Designing a minibinder for the energy transducer TonB

How does a small protein hold on to a surface that is partly greasy helix and partly exposed strand? Nonpolar side chains need to be covered, while the backbone along a strand edge needs hydrogen-bond partners, and one fold has to supply both. That is the problem this site on TonB from Paracoccaceae poses for our 94-residue minibinder. All structures and effects here come from computation, not from experiment.

The target, possibly a single domain of the protein: MGSASTDAMSSVIELRAHMRPDGGVERVEMLSANGPSEAGNRTAYETARRAVMRCAQNGALPADKYEQWQQIDMTFDYNAMRLR

The starting binder: DDDDDEEEFEEALRAFLRSDDGDDEALFPLGPAAFAILAKTAFKLLLKLLAANASTSNVTVVVPAPAGSVEFTVKVRFKNSPITVTATIRGEAQ

Here is the predicted structure of the unmutated complex.
């Protein structure tokens, strides 16, 4: 139950969101995943992708600047710090 | 203005932790809420930066964590813009 979640918290995920002009997400692709296991990487990516799609649905991105946000790259670095 | 974003960020975190939408509770303690909060923060900052034609923004949000301190970061880049966003969530034990 916890092995994939633990590995996901040690992952660095880079994804690219391809946006439609209406603000929706056309598709999301994984650019890279660097973590301790493939299952953890996939879990981290899928969770991040789901979050991006959910947030884009609610966003009001400026249509006149679509060229700037039509392709958005996000890097989620969960392996930046551990317990001190 | 930045204070409003921080409060909304914390509220979204609490709502997401209680949401049945997440099948990925396996990412505890900052699991699904952390991904959602980082993505939402990135999109909100993106909106502000695009509207203002600003170049770079950094934000750190401190949230309760079950144990110890946890920190992780999202960086957002546009392919056709020099704009970058860095959002950090830091969890502290309460």
């Amino acid at each position: 139950m916890g092995s994939a979640s633990t590995d996901a918290m040690s992952s660095v995920i880079e994804l690219r969101a391809h946006m439609r002009p209406d603000g929706g997400v056309e598709r999301v692709e994984m650019l890279s995943a660097n973590g301790p296991s493939e299952a953890g990487n996939r879990t981290a990516y899928e969770t991040a992708r789901r979050a991006v799609m959910r947030c884009a649905q609610n966003g009001a991105l400026p249509a006149d600047k679509y060229e700037q946000w039509q392709q958005i790259d996000m890097t989620f670095d969960y392996n930046a710090m551990r317990l001190r | 203005d930045d204070d409003d974003d921080e409060e909304e960020f914390e509220e979204a975190l609490r709502a997401f932790l209680r949401s049945d939408d997440g099948d990925d509770e396996a990412l505890f303690p900052l699991g699904p809420a952390a991904f959602a909060i980082l993505a939402k923060t990135a999109f909100k900052l993106l909106l502000k930066l695009l509207a203002a034609n600003a170049s770079t923004s950094n934000v750190t949000v401190v949230v309760p964590a079950p144990a110890g301190s946890v920190e992780f970061t999202v960086k957002v880049r546009f392919k056709n813009s020099p704009i970058t966003v860095t959002a950090t969530i830091r969890g502290e034990a309460q």

In the starting model, the binder's second helix lies across the target's helical face, and its second strand pairs with the target's strand around Asp73 to Asp77. Every swap is made in the binder, on the best design so far, which we call the parent.

Could Leu27→Ala and Phe35→Tyr boost predicted binding? Yes, they likely do, and this design becomes the parent. On the second helix, Tyr35 keeps the old ring's contacts with the target's Thr47, Ala48 and Tyr78 and also reaches Ala44 and Phe76. Ala27 gives up only a light touch on the target's Ser5 and Met9. The ring's wider reach is a plausible cause, though the swaps are not tested apart.

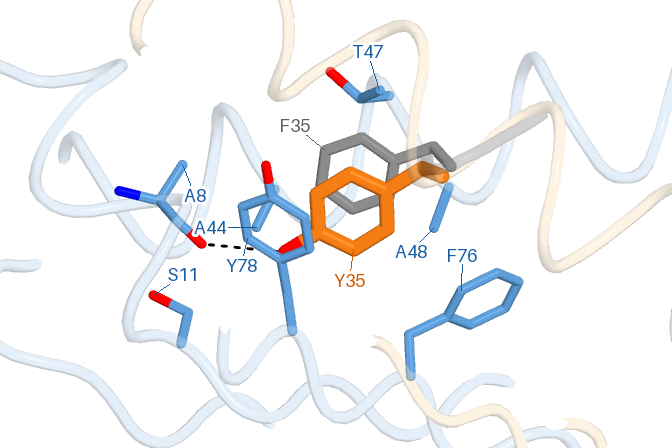
Phe35→Tyr near the target's Ala44, Thr47, Ala48, Phe76 and Tyr78, with the old side chain gray, the new one orange and target residues blue. These views use one predicted model apiece and draw its polar contacts as dashes; only those that persist from model to model count as bonds in the text.

Do Asp20→Glu and Val76→Ile bring about stronger modelled binding than the parent's? No, it is about the same, so the parent stays. Loop position 20 has no lasting hold on the target either way. On the pairing strand, isoleucine rests against the target's Met74 just as valine does, so its extra carbon finds no new partner.

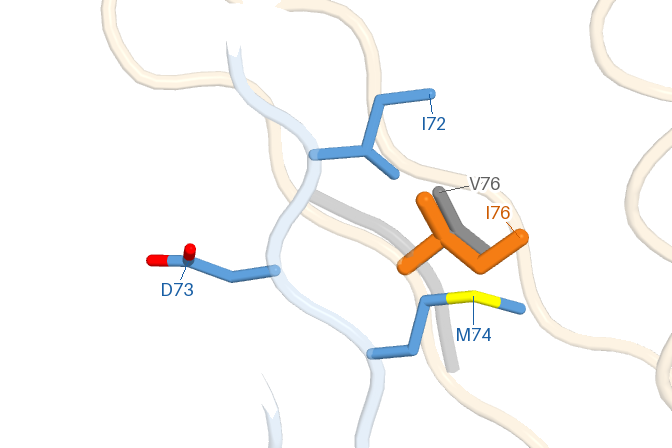
Val76→Ile beside the target's Ile72, Asp73 and Met74.

Do Val70→Trp and Asn80→Leu give better predicted affinity? No, it is poorer, and we keep the parent. Val70, on the pairing strand, sits against the target's Ala80, whereas tryptophan only brushes Met81 and Arg82. Loop residue Leu80 finds the target's Gln70, but the binder's Tyr35 loses the target's Ala44 and Ala48. The bulky indole may not fit where valine does.

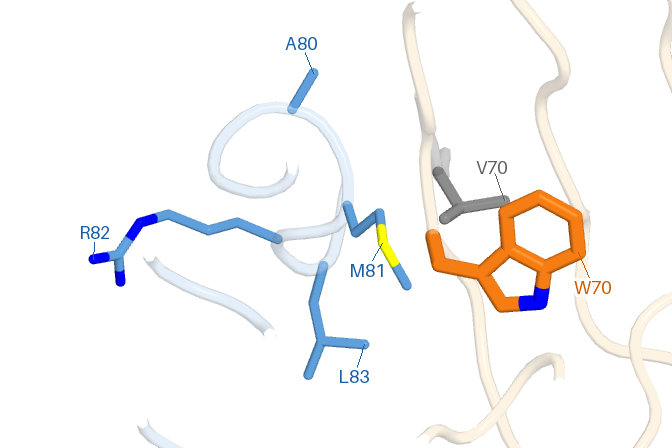
Val70→Trp near the target's Ala80, Met81, Arg82 and Leu83.

What do Phe43→Ala and Ser69→Glu do to computed affinity? They reduce it, and both are dropped. From the second helix, Phe43 covers a nonpolar patch made of the target's Val52, Cys55, Ala56 and Met74. Alanine's methyl group hardly reaches Cys55, and the binder settles in a different position. Glu69, on the strand, leans on the target's Leu83, which probably cannot make up for the missing ring.

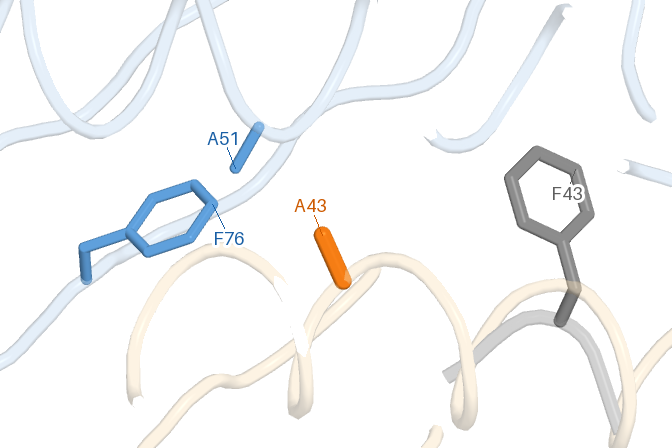
Phe43→Ala near the target's Ala51 and Phe76, with the old binder overlaid on the new pose.

Is Gly31→Leu likely to strengthen binding? Yes, the prediction improves, and this is the new parent. Glycine, having no side chain, only skims the target's Tyr78. Leucine reaches from the second helix to the target's Ala8, Met9, Ala44 and Thr47. Some contacts elsewhere lapse, but this lone swap earns the credit, probably by burying nonpolar surface. Leucine also suits a helix better than glycine does.

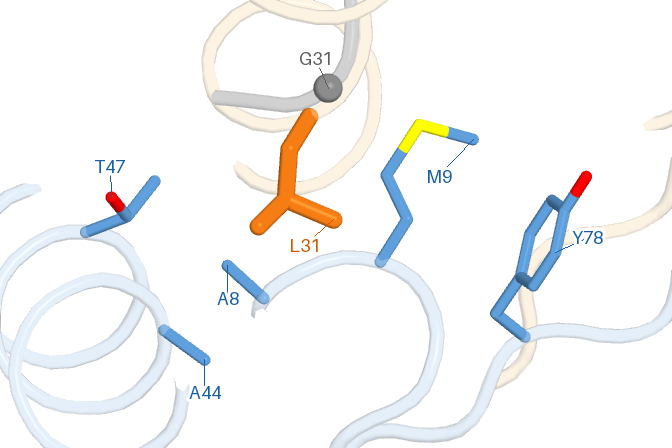
Gly31→Leu among the target's Ala8, Met9, Ala44, Thr47 and Tyr78.

Could Asp5→Leu and Val61→Ile boost predicted binding? Yes, they likely do, and both are carried forward. Position 5 is in the first helix and position 61 in the first strand, and neither stays in touch with the target before or after. The contacts do not explain this gain.

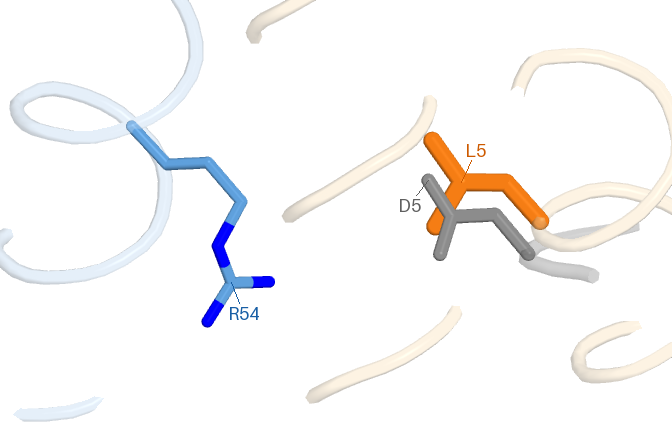
Asp5→Leu, shown with the target's Arg54.

Do Ser19→Leu and Phe72→Leu bring about stronger modelled binding? No, it roughly matches that of the parent, which stays. Loop residue Leu19 newly meets the target's Arg82, with a backbone hydrogen bond, and strand residue Leu72 keeps the target's Tyr78 while adding Asn79. Salt bridges form elsewhere, but the binder's Asp24 lets go of the target's Ser3 and Ser5. Gains and losses may cancel.

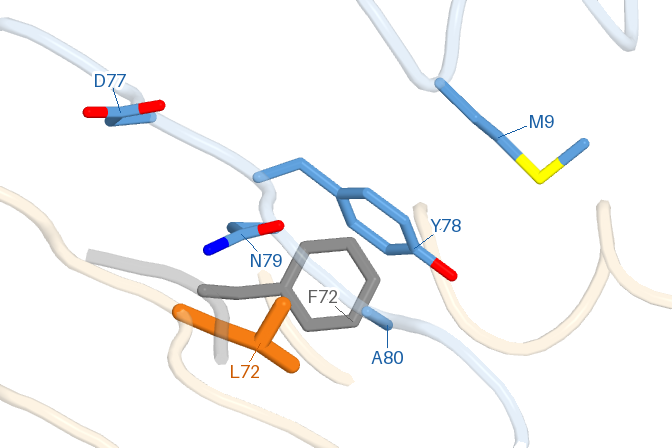
Phe72→Leu near the target's Met9, Asp77, Tyr78, Asn79 and Ala80.

Do Phe28→Leu and Phe78→Asn give better predicted affinity? No, it is far poorer, and neither is kept. Helix position 28 grazes the target's Ser5 in both forms. Phe78, in the loop after the pairing strand, lies against the target's Trp69 and Ile72, while asparagine abandons them and only brushes Gln68. The binder also moves on the target. A small polar amide seems a poor cover for such greasy partners.

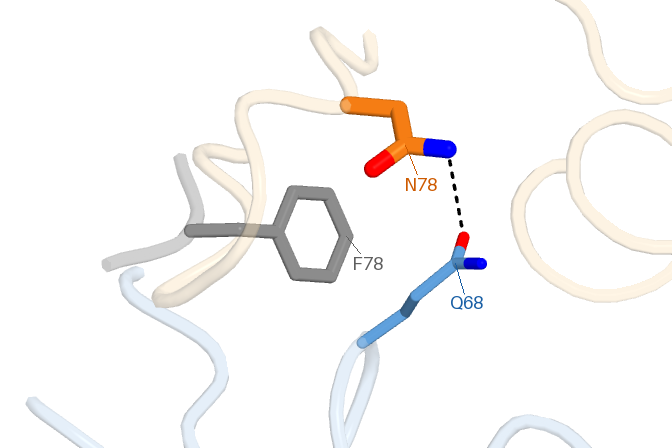
Phe78→Asn near the target's Gln68, with the old binder overlaid on the new pose.

What do Phe28→Tyr, Leu47→Gly and Gly68→Ile do to computed affinity? They lower it, so the parent stands. Tyr28 still only grazes the target's Ser5, and loop residue Ile68 gains contact with its Arg82. Leu47 rests on the target's Leu61, which glycine scarcely reaches. Losing that nonpolar contact, and putting a flexible residue into the second helix, is the likeliest cost.

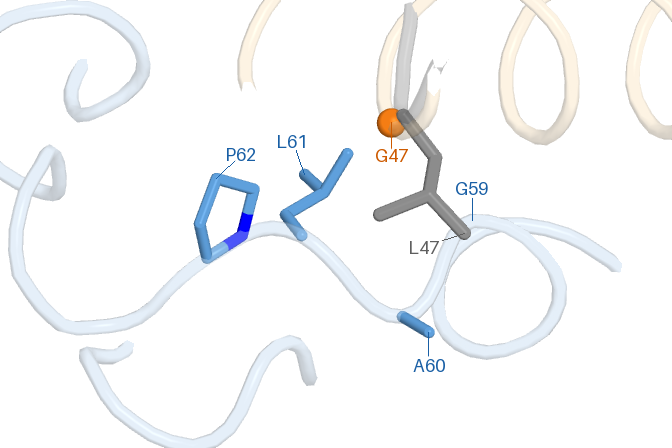
Leu47→Gly beside the target's Gly59, Ala60, Leu61 and Pro62.

Are Phe28→Arg, Ala36→Ile and Val63→Ile likely to strengthen binding? Yes, the prediction is better, and all three enter the parent. Arg28 remains at the fringe by the target's Ser5, and Ile63, in the first strand, stays clear of the target. Ala36 only just reaches the target's Ala51 and Cys55, whereas isoleucine sits firmly against Ala51 and Arg54. Better filling between the helices is a reasonable guess, though no design isolates it.

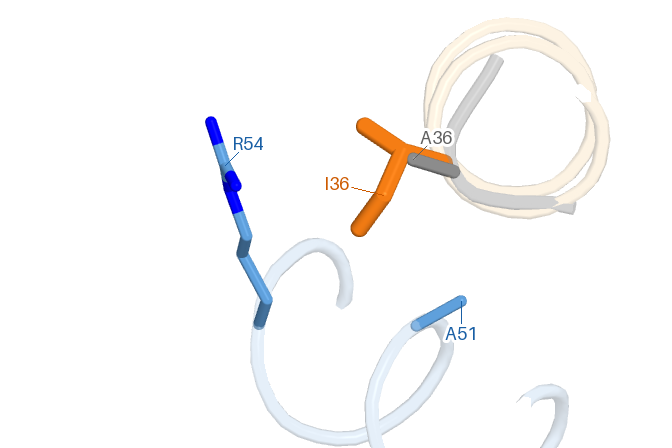
Ala36→Ile against the target's Ala51 and Arg54.

Could Leu5→Phe, Asp24→Thr and Ala27→Thr boost predicted binding? No, they likely reduce it sharply, and the parent stays. Phe5 gains contact with the target's Arg54. But Asp24, early in the second helix, hydrogen-bonds to the backbone of the target's Ser5 and Thr6, and threonine loses those bonds. Ala27 has by now settled against the same residues, and Thr27 does not. A carboxylate suits the exposed backbone amides at the start of a target helix, so its removal may matter most.

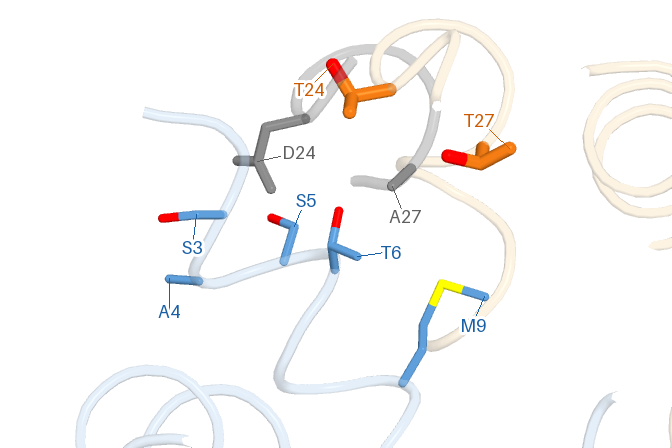
Asp24→Thr and Ala27→Thr near the target's Ser3, Ala4, Ser5, Thr6 and Met9.

Do Leu50→Asp and Ser69→Met bring about stronger modelled binding? No, it weakens greatly, and both are discarded. Late in the second helix, Leu50 nestles among the target's Pro62, Gln68 and Trp69, with a backbone hydrogen bond to Lys65. Aspartate keeps only a faint touch on Lys65, and nearby hydrogen bonds vanish. Met69 trades the target's Leu83 for a backbone bond with its Met81. The largely nonpolar niche at position 50 probably disfavors a charge.

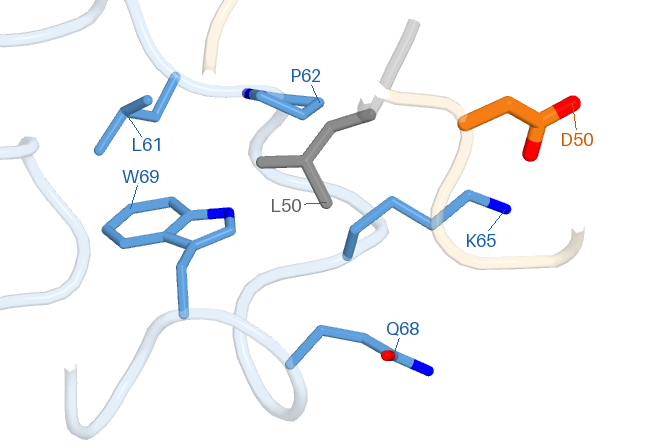
Leu50→Asp among the target's Leu61, Pro62, Lys65, Gln68 and Trp69.

Do Lys40→Arg, Ala65→Ile and Ala67→Glu give better predicted affinity? Yes, and this design takes over as parent. Yet Arg40, on the second helix, touches the target's Cys55 less than lysine does, and strand position 65 and loop position 67 make no lasting contact. The cause is not visible in the contacts.

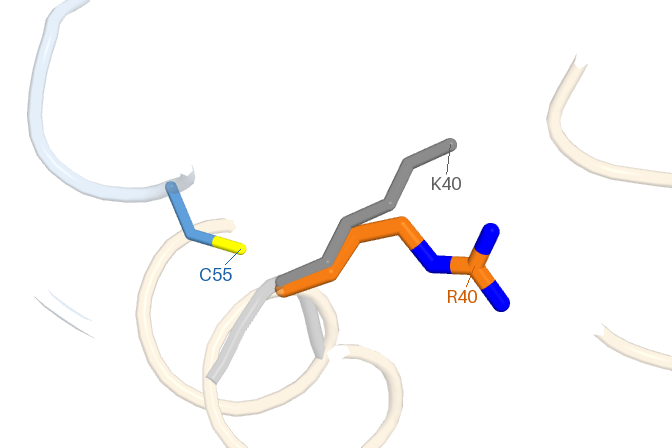
Lys40→Arg beside the target's Cys55.

What do Leu47→Ala and Gly68→Glu do to computed affinity? They cut it heavily, so we keep the parent. Leu47 spans the target's Ala60 and Leu61, while alanine retains only Leu61. Glu68 loses glycine's slight touch on the target's Met81, and the salt bridge from binder Asp21 to target Arg82 disappears. Both designs that shrink Leu47 also replace Gly68, so either position could be responsible.

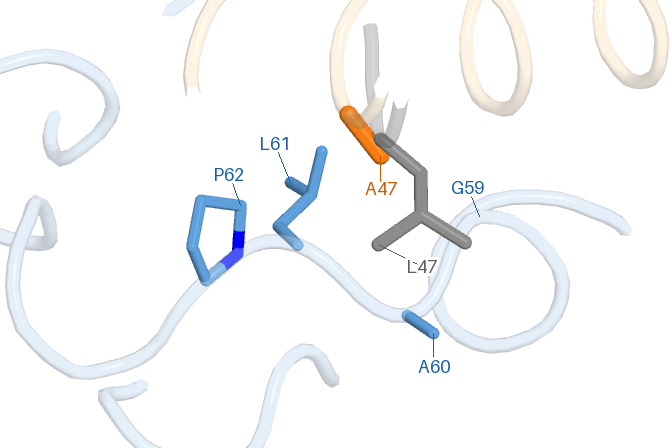
Leu47→Ala beside the target's Gly59, Ala60, Leu61 and Pro62.

Are Phe16→Tyr, Asp24→Glu and Val59→Ile likely to strengthen binding? No, they are predicted to be about neutral, and the parent stays. Tyr16, in the first helix, keeps the target's Met9, and Ile59, in the first strand, is away from the interface. Glu24 preserves the bonds to the target's backbone from Ala4 to Thr6 and adds side-chain bonds to Ser5 and Thr6. Either carboxylate appears to serve, with no evident reward for the extra bonds.

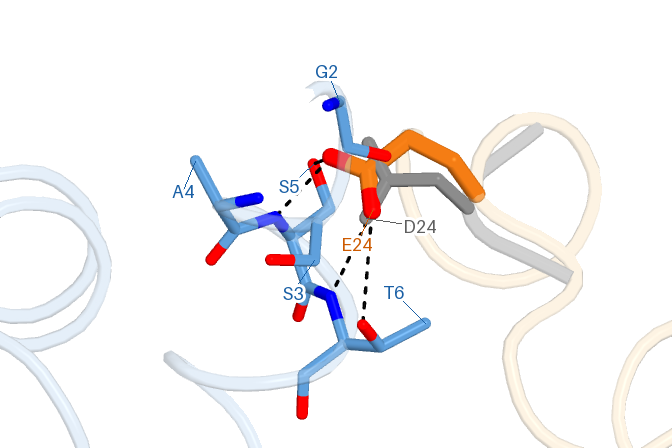
Asp24→Glu near the target's Gly2, Ser3, Ala4, Ser5 and Thr6.

Could Tyr35→Trp, Phe43→Ser and Lys75→Glu boost predicted binding? No, it likely falls a long way, and none is kept. Trp35 exchanges the target's Ala48 for Tyr78, and Glu75 maintains the backbone pairing with the target's Thr75. Ser43, like alanine earlier, leaves the target's Val52, Ala56 and Met74 and hardly meets Cys55. Uncovering that patch is again the main suspect.

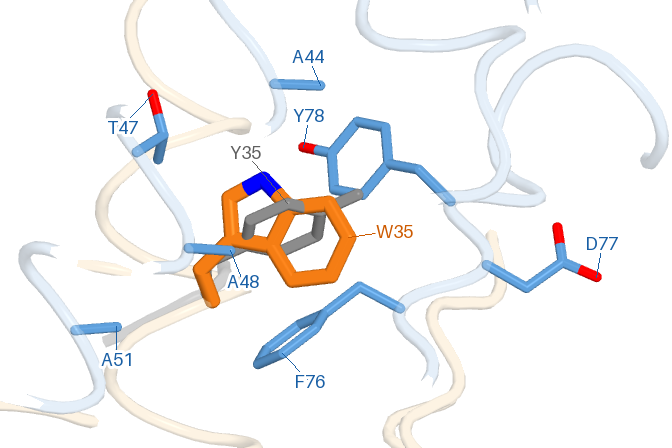
Tyr35→Trp near the target's Thr47, Ala48, Phe76 and Tyr78.

Do Asp23→Asn, Arg40→His and Lys79→Tyr bring about stronger modelled binding? No, it is much weaker, and the parent stands. Loop residue Tyr79 gains side-chain contact and a backbone bond with the target's Gln71, and His40 grazes its Cys55 as arginine does. Asn23 loses a slight touch on the target's Thr6, and binder residues Asp24 and Ala27 loosen their hold nearby. That loosening may contribute, but such small changes hardly explain so large a drop.

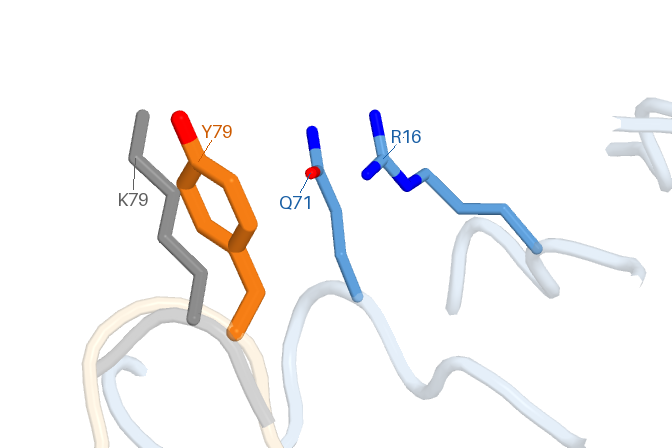
Lys79→Tyr near the target's Arg16 and Gln71.

The best design overall is therefore the one that adds Lys40→Arg, Ala65→Ile and Ala67→Glu to the earlier accepted swaps. It is predicted to bind far better than the starting binder, with a confidently modelled interface.

Its sequence: DDDDLEEEFEEALRAFLRSDDGDDEAARPLLPAAYIILARTAFKLLLKLLAANASTSNVTIVIPIPEGSVEFTVKVRFKNSPITVTATIRGEAQ

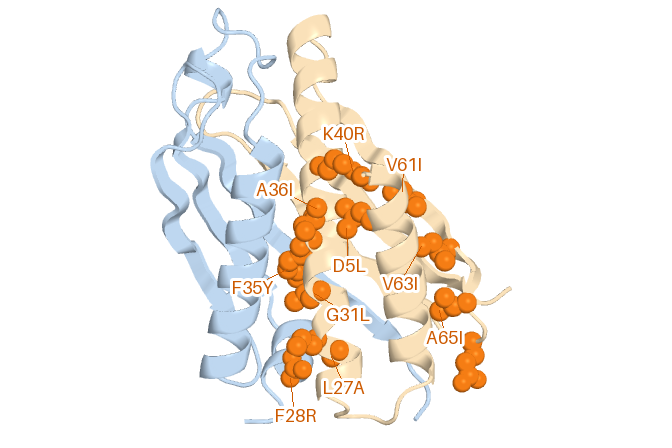
The whole final complex, with the target pale blue, the binder pale orange and side chains that differ from the start as orange spheres.

So what does this target want? The predictions favor a binder helix with substantial nonpolar side chains facing inward. Leu31 has the most direct support, covering the target's Ala8, Met9 and Ala44. The case for the others rests on combined swaps: Tyr35 over the target's Thr47, Ala48 and Phe76, Ile36 by its Ala51, Phe43 on the patch around its Val52, Leu47 on its Leu61, and Leu50 by its Pro62 and Trp69.

Alongside that helix, the models favor a binder strand paired backbone to backbone with the target, with compact Val70 on the strand and aromatic Phe78 just beyond it. At binder position 24 they favor aspartate or glutamate, facing the backbone of the target's Ala4 to Thr6. They argue against small or polar replacements at binder positions 43, 47, 50 and 78, against tryptophan at 70, and against assuming that added contacts alone will raise predicted affinity.